# A helical minibinder against nucleoside 2-deoxyribosyltransferase

A protein surface that mixes nonpolar side chains, exposed backbone and acidic groups makes competing demands on a partner. Nonpolar groups need a close-fitting cover, while any polar group stripped of water needs something to bond with instead. One such surface, on nucleoside 2-deoxyribosyltransferase from Pseudomonadota, is approached here with a 75-residue minibinder built from two helices. All structures are modeled, and every effect on binding is a prediction drawn from them rather than a measurement.

Target sequence: MFEIVEAGKGFYLASRASIPERSAQWRHLRDEKGWNIISTWIDEAGAGETACFGELWSRIKGEISGASCLLLYVEPDDFPLKGALVEVGLAMGEGIPIYVAAPGITLEGLTMRPLGSWVIHPTVTVFQSLDDALEAAAKHPGVRKVI

Starting binder: HSSALERALEYSLAQFQRMLRETEEAMAEVEEEEEEEEEGEEEGEEAEERRRQLAALRPQLLMAIANIEEKLAAQ

In silico complex, binder last:
Amino acid sequence: MFEIVEAGKGFYLASRASIPERSAQWRHLRDEKGWNIISTWIDEAGAGETACFGELWSRIKGEISGASCLLLYVEPDDFPLKGALVEVGLAMGEGIPIYVAAPGITLEGLTMRPLGSWVIHPTVTVFQSLDDALEAAAKHPGVRKVI
Amino acid sequence: HSSALERALEYSLAQFQRMLRETEEAMAEVEEEEEEEEEGEEEGEEAEERRRQLAALRPQLLMAIANIEEKLAAQ
């Protein structure tokens, strides 16, 4: 068994923070299924509020800078995206892969609605399911914890 | 067997190819309307703006398709 637990980077997971079931799902993947999700917002989600949003966004910036890739999970009812687009922009600025898990979403029109024209960027790949996006992320070192 | 990345790229390719086909069909319709205007007069403004929008979209779709095809070839 390869024992370099700290050698690779984890991945940043972005999704709609206001849905407690989703943050719980992400914590489950991190805590029980060996996915190295480095997003700390998933421990704070469900309340919807932080005492210091400036510290939150500085922490998010640092986490994305330390990630192997960003995985954005969206469903049709999550639009319009707000904070998640800022996170995508940070990942794009870092030049890391962006994997968009977008079940049930079809791109339309001049601006690739509802996601946006940013999906044409070379670092972005759109998947039809979470499992497929996770499989792609798993190719990066450190995305799976070695147990 | 195709990987999750290959499947995603093939899906996106199909989406952009569909959008390109729809764009080209819409451009052909605008051309037909322009020919009718030569005979009927008076309706160039809306068709011209739509033509401009379609002309702007098409090269972006071609670039997206080319990028995806390059990634697929590298698989």
């Amino acid at each position: 068994m390869f024992e370099i637990v700290e050698a690779g980077k984890g991945f940043y997971l972005a999704s709609r923070a206001s849905i407690p079931e989703r943050s719980a799902q992400w914590r489950h993947l991190r805590d029980e299924k060996g996915w190295n999700i480095i997003s700390t917002w998933i421990d704070e989600a469900g309340a919807g509020e932080t005492a210091c949003f400036g510290e939150l966004w500085s922490r998010i910036k640092g986490e994305i800078s330390g990630a192997s890739c960003l995985l954005l999970y969206v469903e049709p009812d999550d639009f319009p995206l707000k904070g998640a687009l800022v996170e995508v922009g940070l990942a794009m600025g870092e030049g890391i892969p962006i994997y968009v898990a977008a079940p049930g979403i079809t791109l339309e029109g001049l601006t690739m609605r509802p996601l946006g024209s940013w999906v044409i960027h070379p670092t972005v790949t759109v998947f039809q399911s979470l499992d497929d996006a996770l499989e792609a992320a798993a190719k990066h070192p450190g995305v799976r914890k070695v147990i | 067997h195709s990987s999750a990345l290959e499947r995603a790229l093939e899906y996106s390719l199909a989406q952009f190819q569909r959008m390109l086909r729809e764009t080209e069909e819409a451009m052909a319709e605008v051309e037909e309307e322009e020919e009718e205007e030569e005979e009927g007069e008076e309706e160039g403004e809306e068709a011209e703006e739509r033509r401009r929008q379609l002309a702007a979209l098409r090269p972006q779709l071609l670039m997206a398709i080319a990028n995806i095809e390059e990634k697929l070839a590298a698989q």

Each variant carries substitutions in the binder and is compared with the parent, the best design up to that point. The first parent is the starting binder, which has no reliably modeled position on the target.

## The binder's helical faces

A4K with L57V is predicted to weaken binding. The first helix gains a long, positively charged side chain, and the second exchanges leucine for the shorter valine, which is less suited to a helix. Neither parent nor variant docks convincingly, so contacts cannot explain the difference. The parent stays.

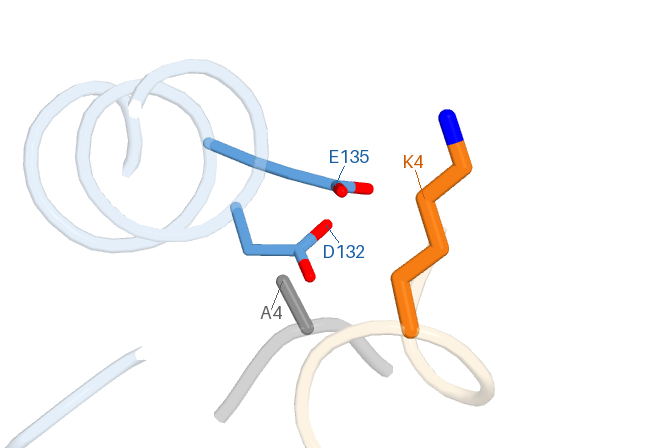
A4K near target Asp132 and Glu135, with the old side chain in gray, the new one in orange and target residues in blue. Dashes in these pictures mark polar contacts in a single prediction; only those that persist from model to model count as bonds in the text.

The pair S12D and L57R is also predicted to weaken binding, and is dropped. Both substitutions put a charge on a previously neutral position, and charges are costly to bury without a partner. With the placement still uncertain, there is no telling whether that cost applies here.

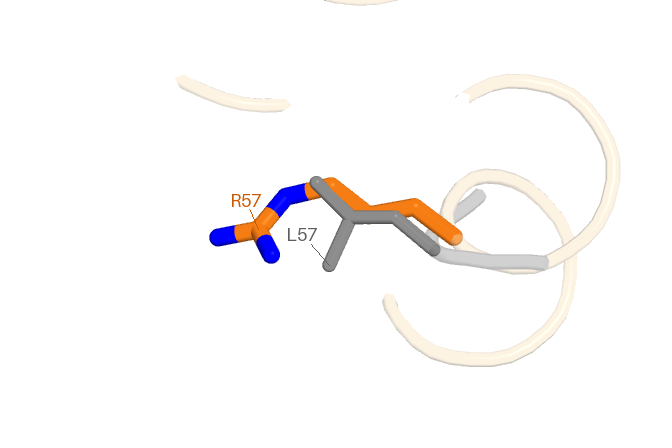
L57R, with the old binder overlaid on the new pose and no target residue near enough to draw.

With A8T and R18H, the prediction is again weaker binding. Threonine branches close to the backbone of the first helix, while histidine lacks arginine's reach and most of its charge. No dependable interface emerges to account for the result, and neither is kept.

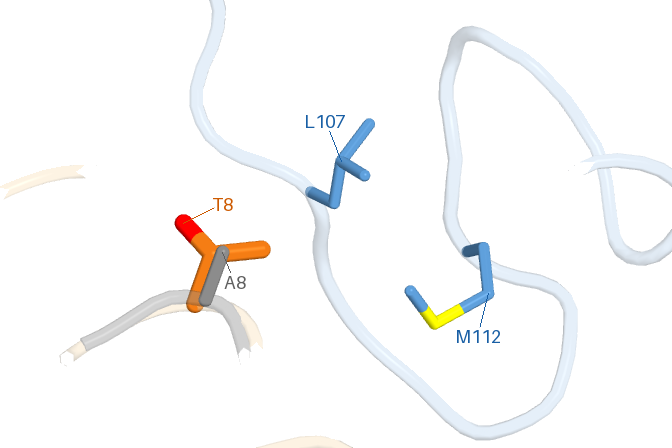
A8T with target Leu107 and Met112, the old binder overlaid on the new pose.

Combining A8L and F16W is predicted to weaken binding. Both enlarge nonpolar side chains on the first helix, yet the added surface yields no well-defined complex. The starting binder remains the parent.

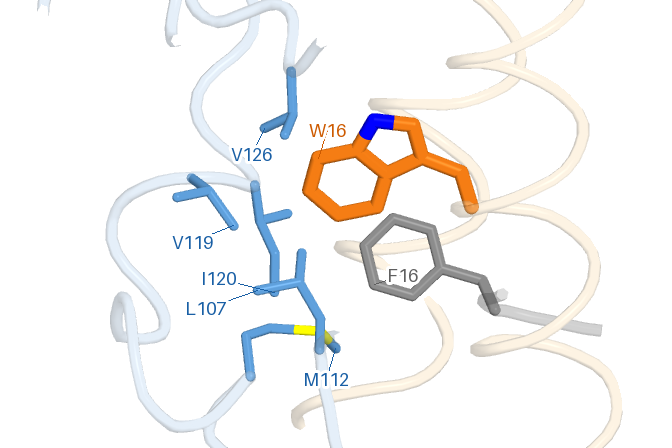
F16W among target Leu107, Met112, Val119, Ile120 and Val126.

A8L paired with M19A is likewise expected to weaken binding. One side chain grows and the other shrinks, and the binder's position stays unresolved. A8L has now appeared in two rejected variants, though never alone.

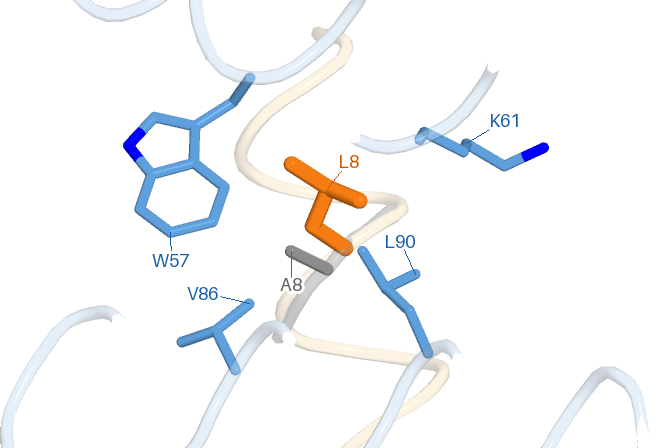
A8L with target Trp57, Lys61, Val86 and Leu90, the old binder overlaid on the new pose.

F16Y together with E36Q is predicted to strengthen binding. The binder now takes up a defined position, with its Tyr16 ring against target Leu107 and Ile120, aliphatic side chains that suit an aromatic face. Binder Gln36 removes a negative charge but makes no lasting contact with the target. An indirect effect is possible, so the gain cannot be assigned to the tyrosine alone. This variant becomes the parent.

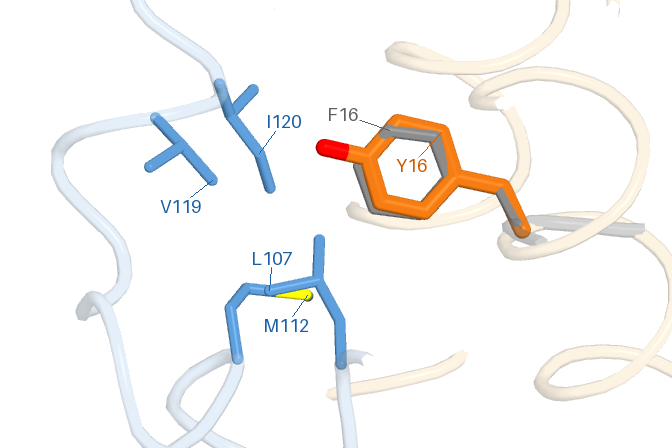
F16Y beside target Leu107, Met112, Val119 and Ile120.

## The target's Leu107 loop and neighboring strand

L5N with M19A is predicted to weaken binding greatly. In the parent, binder Leu5 rests on target Thr125 in a strand, and binder Met19 lies across Leu107, Glu108 and Met112 in a target loop. The variant has no reliable placement and is discarded. Making one side chain polar and cutting the other to a methyl group plausibly removes nonpolar cover at two separate points.

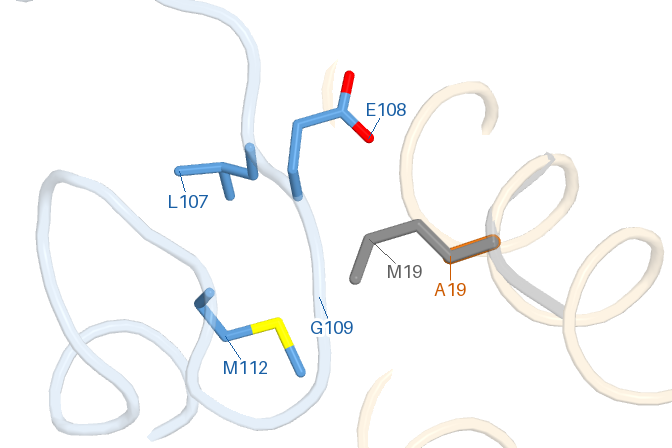
M19A near target Leu107, Glu108, Gly109 and Met112, the variant overlaid on the earlier pose.

Weaker binding is predicted for Y11H with A64F. The parent's Tyr11 hydrogen-bonds to the backbone of target Ile105 and leans on Gln128, while its Ala64 touches target Ile120. After substitution the docking becomes uncertain. Histidine may be too short to do the tyrosine's work, or a rigid phenyl ring may fit poorly at position 64. The parent is retained.

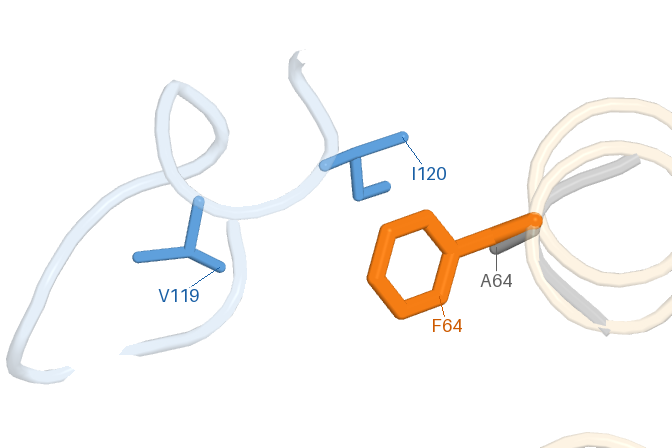
A64F by target Val119 and Ile120, the variant overlaid on the earlier pose.

A4W and R18Y together are predicted to weaken binding sharply. Binder Ala4 sits against target Asp132 and Glu135, and binder Arg18 forms both a salt bridge with target Glu108 and a hydrogen bond to the Leu107 backbone. Tyrosine cannot supply that positive charge, and tryptophan brings a bulky ring system to an acidic spot. Either could explain why the variant loses its defined position, and both are rejected.

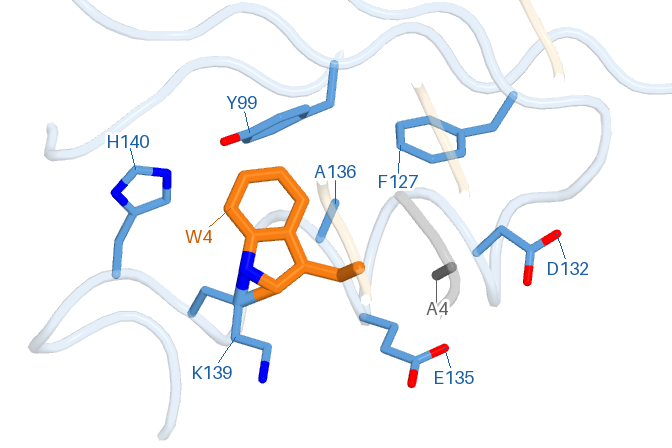
A4W with target residues including Tyr99, Phe127, Asp132 and Glu135.

For L5R with A8L, the models again predict much weaker binding. The parent's Leu5 and Ala8, about a helical turn apart, rest on Thr125 and Phe127 of the target strand. The variant no longer docks reliably and is set aside. An alanine in contact with a ring suggests a close approach that leucine could obstruct, although the new charge at position 5 may also contribute.

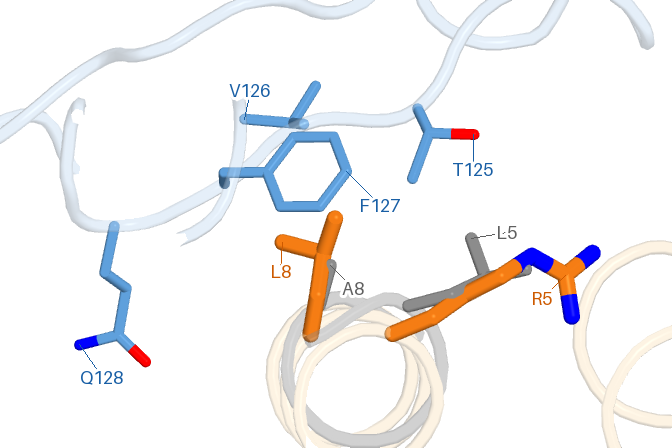
A8L and L5R along target Thr125, Val126, Phe127 and Gln128, the variant overlaid on the earlier pose.

Y11W with M19I is predicted to strengthen binding substantially. Binder Trp11 gives up the tyrosine's hydrogen bond to target Ile105, but keeps contact with Gln128 and adds Leu107 and Val126. Its broad indole thus spans the target's loop and strand. Binder Ile19 stays on target Leu107 and meets Gly109, while the methionine's contacts with Glu108 and Met112 disappear. Better nonpolar packing appears to outweigh a lost hydrogen bond, though the two substitutions cannot be separated. Both pass into the new parent.

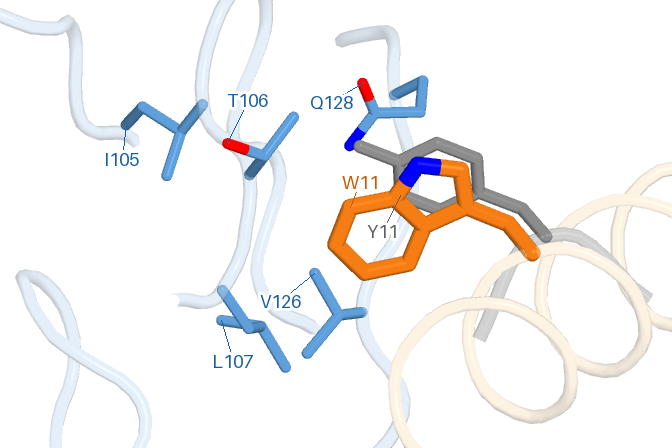
Y11W among target Ile105, Thr106, Leu107, Val126 and Gln128.

S12N with Y16F, the latter restoring the original phenylalanine, is predicted to strengthen binding further. Binder Ser12 only grazes target Val126, whereas Asn12 lies against it and hydrogen-bonds to its backbone. An amide is a natural partner for an exposed strand edge. In this parent, Tyr16 touches target Leu107 and Met112; Phe16 keeps both and adds Val119 and Ile120, perhaps because a ring without a hydroxyl settles more easily among nonpolar groups.

Elsewhere, binder Gln15 loses a hydrogen bond to the target's Leu107 backbone, and binder Glu22 is no longer close to the like charge of target Glu108. The gain belongs to the pair, which is carried forward as the parent.

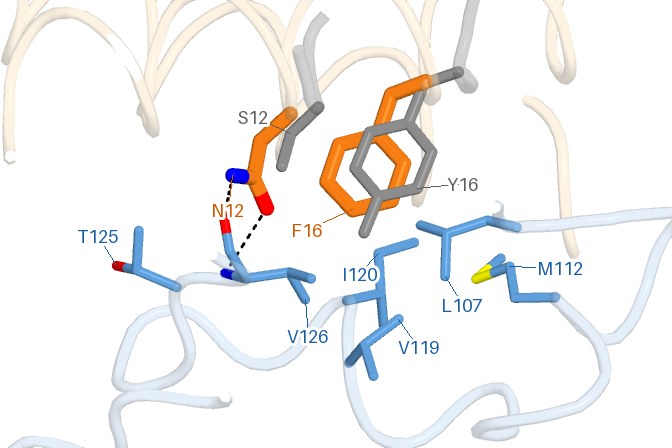
Y16F and S12N with target Leu107, Met112, Val119, Ile120, Thr125 and Val126.

## The rim of the site and the second helix

E39T with K71R leaves predicted binding essentially unchanged. Position 39, in the binder's loop, has no persistent target contact with either residue. Binder Lys71 hydrogen-bonds to the backbone of target Pro122, and Arg71 keeps that bond while adding one to Thr125. The extra bond brings no evident benefit, possibly because water competes for the same groups. The parent stands.

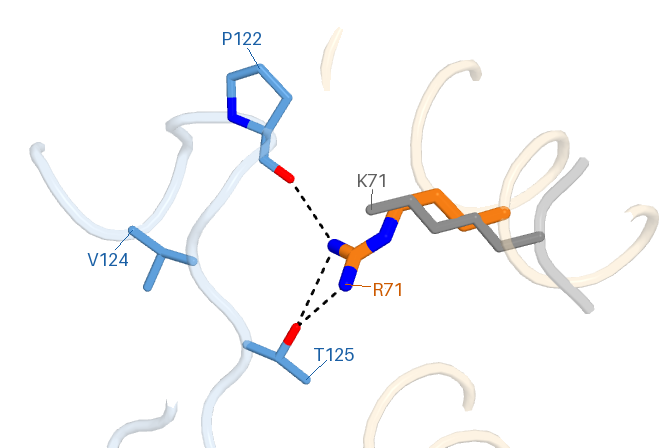
K71R near target Pro122, Val124 and Thr125.

When K71R is paired with E34L, predicted binding is again about the same. This time binder Arg71 bonds to target Thr125 in place of Pro122, and position 34 stays out of contact before and after. Lysine and arginine, both flexible hydrogen-bond donors, seem interchangeable here, and the parent keeps its lysine.

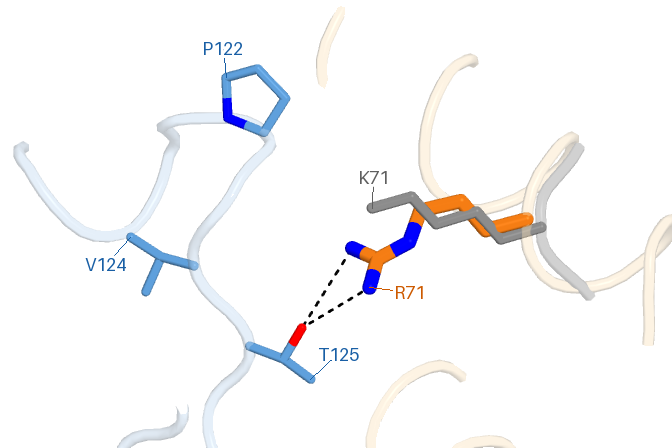
K71R with target Pro122, Val124 and Thr125, in the variant that also carries E34L.

A8M with Q60V is predicted to weaken binding severely. The parent's Ala8 lies against target Phe127, and its Gln60 only brushes target Ile120. The variant has no trustworthy placement and is dropped. Threonine, leucine and methionine at position 8 all occur in variants predicted to be weaker, which suggests a preference for a small residue. Each comes with a second substitution, however, and here valine could also unsettle the second helix.

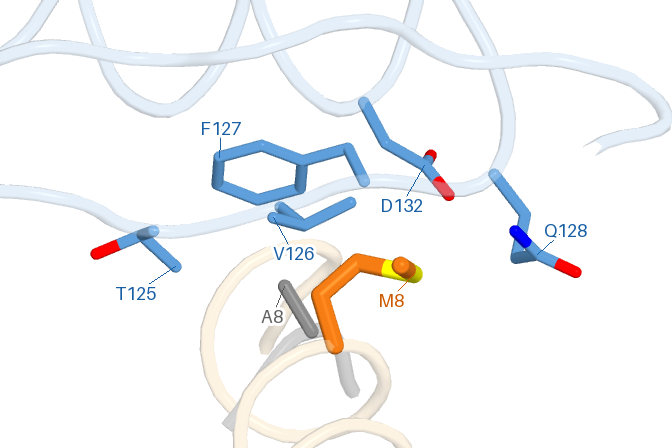
A8M beside target Thr125, Val126, Phe127, Gln128 and Asp132.

R21E and E43T make no appreciable difference to predicted binding. One reverses a charge on the binder's first helix and the other removes a charge from its loop. Neither position engages the target in parent or variant, which probably explains the tolerance. The parent is unchanged.

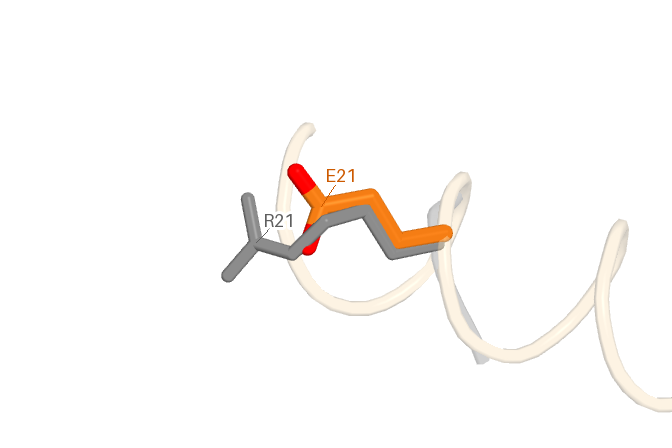
R21E, with no target residue close enough to be shown.

L5F with A64Q is also predicted to bind about as well as the parent. Binder Leu5 now makes only glancing contact with target Thr125 and Phe127, whereas Phe5 rests on Tyr99, Thr125 and Ala136. Binder Gln64 touches target Ile120 just as alanine does, so this position can accept a longer side chain. Meanwhile, binder Leu54 loses contact with target Leu110, which may offset any gain at position 5. Neither substitution is adopted.

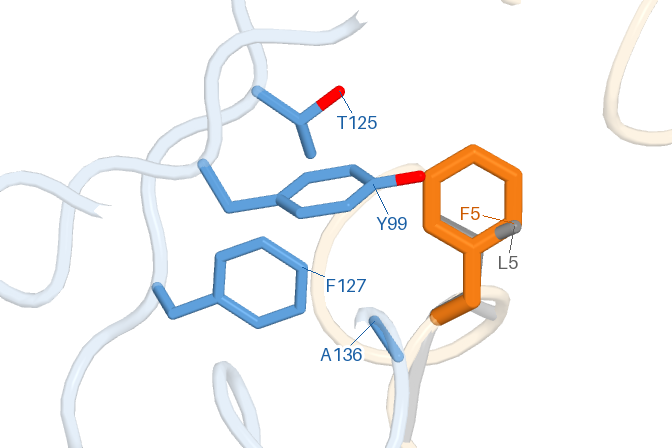
L5F among target Tyr99, Thr125, Phe127 and Ala136.

L61Y combined with A64M is predicted to weaken binding markedly. Binder Leu61 packs against target Ile120, but Tyr61 instead touches Met112 and hydrogen-bonds to the Leu110 backbone. Met64 preserves the alanine's contact with Ile120, while on the other helix binder Phe16 loses target Leu107. The new hydrogen bond seems a poor exchange for disturbed nonpolar packing. Since glutamine is tolerated at position 64, tyrosine is the likelier cause, though this is not isolated. The variant is rejected.

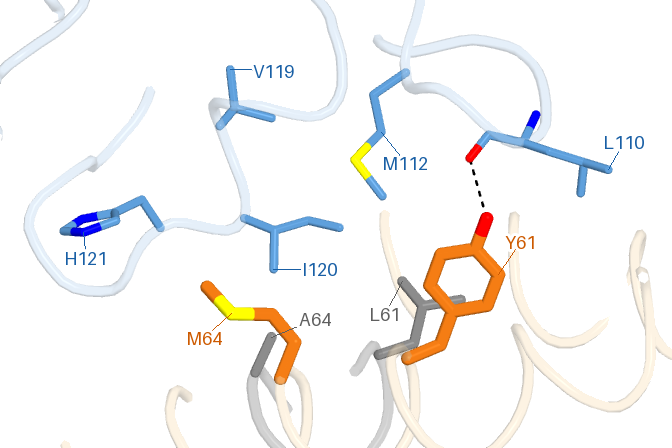
L61Y and A64M with target Leu110, Met112, Val119, Ile120 and His121.

## The interface as a whole

The best design is the parent produced by S12N and Y16F. It differs from the start by Y11W, S12N, M19I and E36Q, has a confidently modeled interface, and is predicted to bind far more strongly.

Final binder: HSSALERALEWNLAQFQRILRETEEAMAEVEEEEEQEEEGEEEGEEAEERRRQLAALRPQLLMAIANIEEKLAAQ

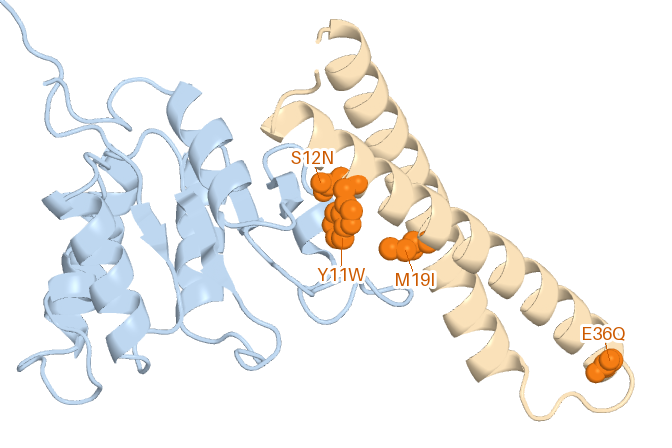
The final complex, with the target in pale blue, the binder in pale orange and the side chains that differ from the start as orange spheres.

The predictions favor a nonpolar center built on the first helix. Binder Phe16 covers target Leu107, Met112, Val119 and Ile120, with Ile19 and Gln15 also resting on Leu107. Position 11 favors a broad aromatic side chain, and in the final model its tryptophan lies on target Thr106, Val126 and Gln128. From the second helix, Leu54 and Leu57 cover target Leu110, while Leu61 and Ala64 meet Ile120.

The favored polar groups have definite partners. Binder Asn12 bonds to the backbone of target Val126, and Arg18 to Glu108 and the Leu107 backbone. Binder Arg7 forms a salt bridge with target Asp132, a contact no variant tests, and position 71 accepts lysine or arginine near target Pro122 and Thr125. Alanine looks safest at position 8, against target Phe127, and at position 4, against Asp132 and Glu135.

Because every substitution is tested in a pair, the cautions are inferences. The predictions disfavor added bulk at binder positions 4 and 8, polar or charged residues at 5, truncation at 19, loss of the arginine at 18, and tyrosine at 61. An extra hydrogen bond alone is no assurance of stronger predicted binding, least of all when it displaces the packing around target Leu107 and Ile120.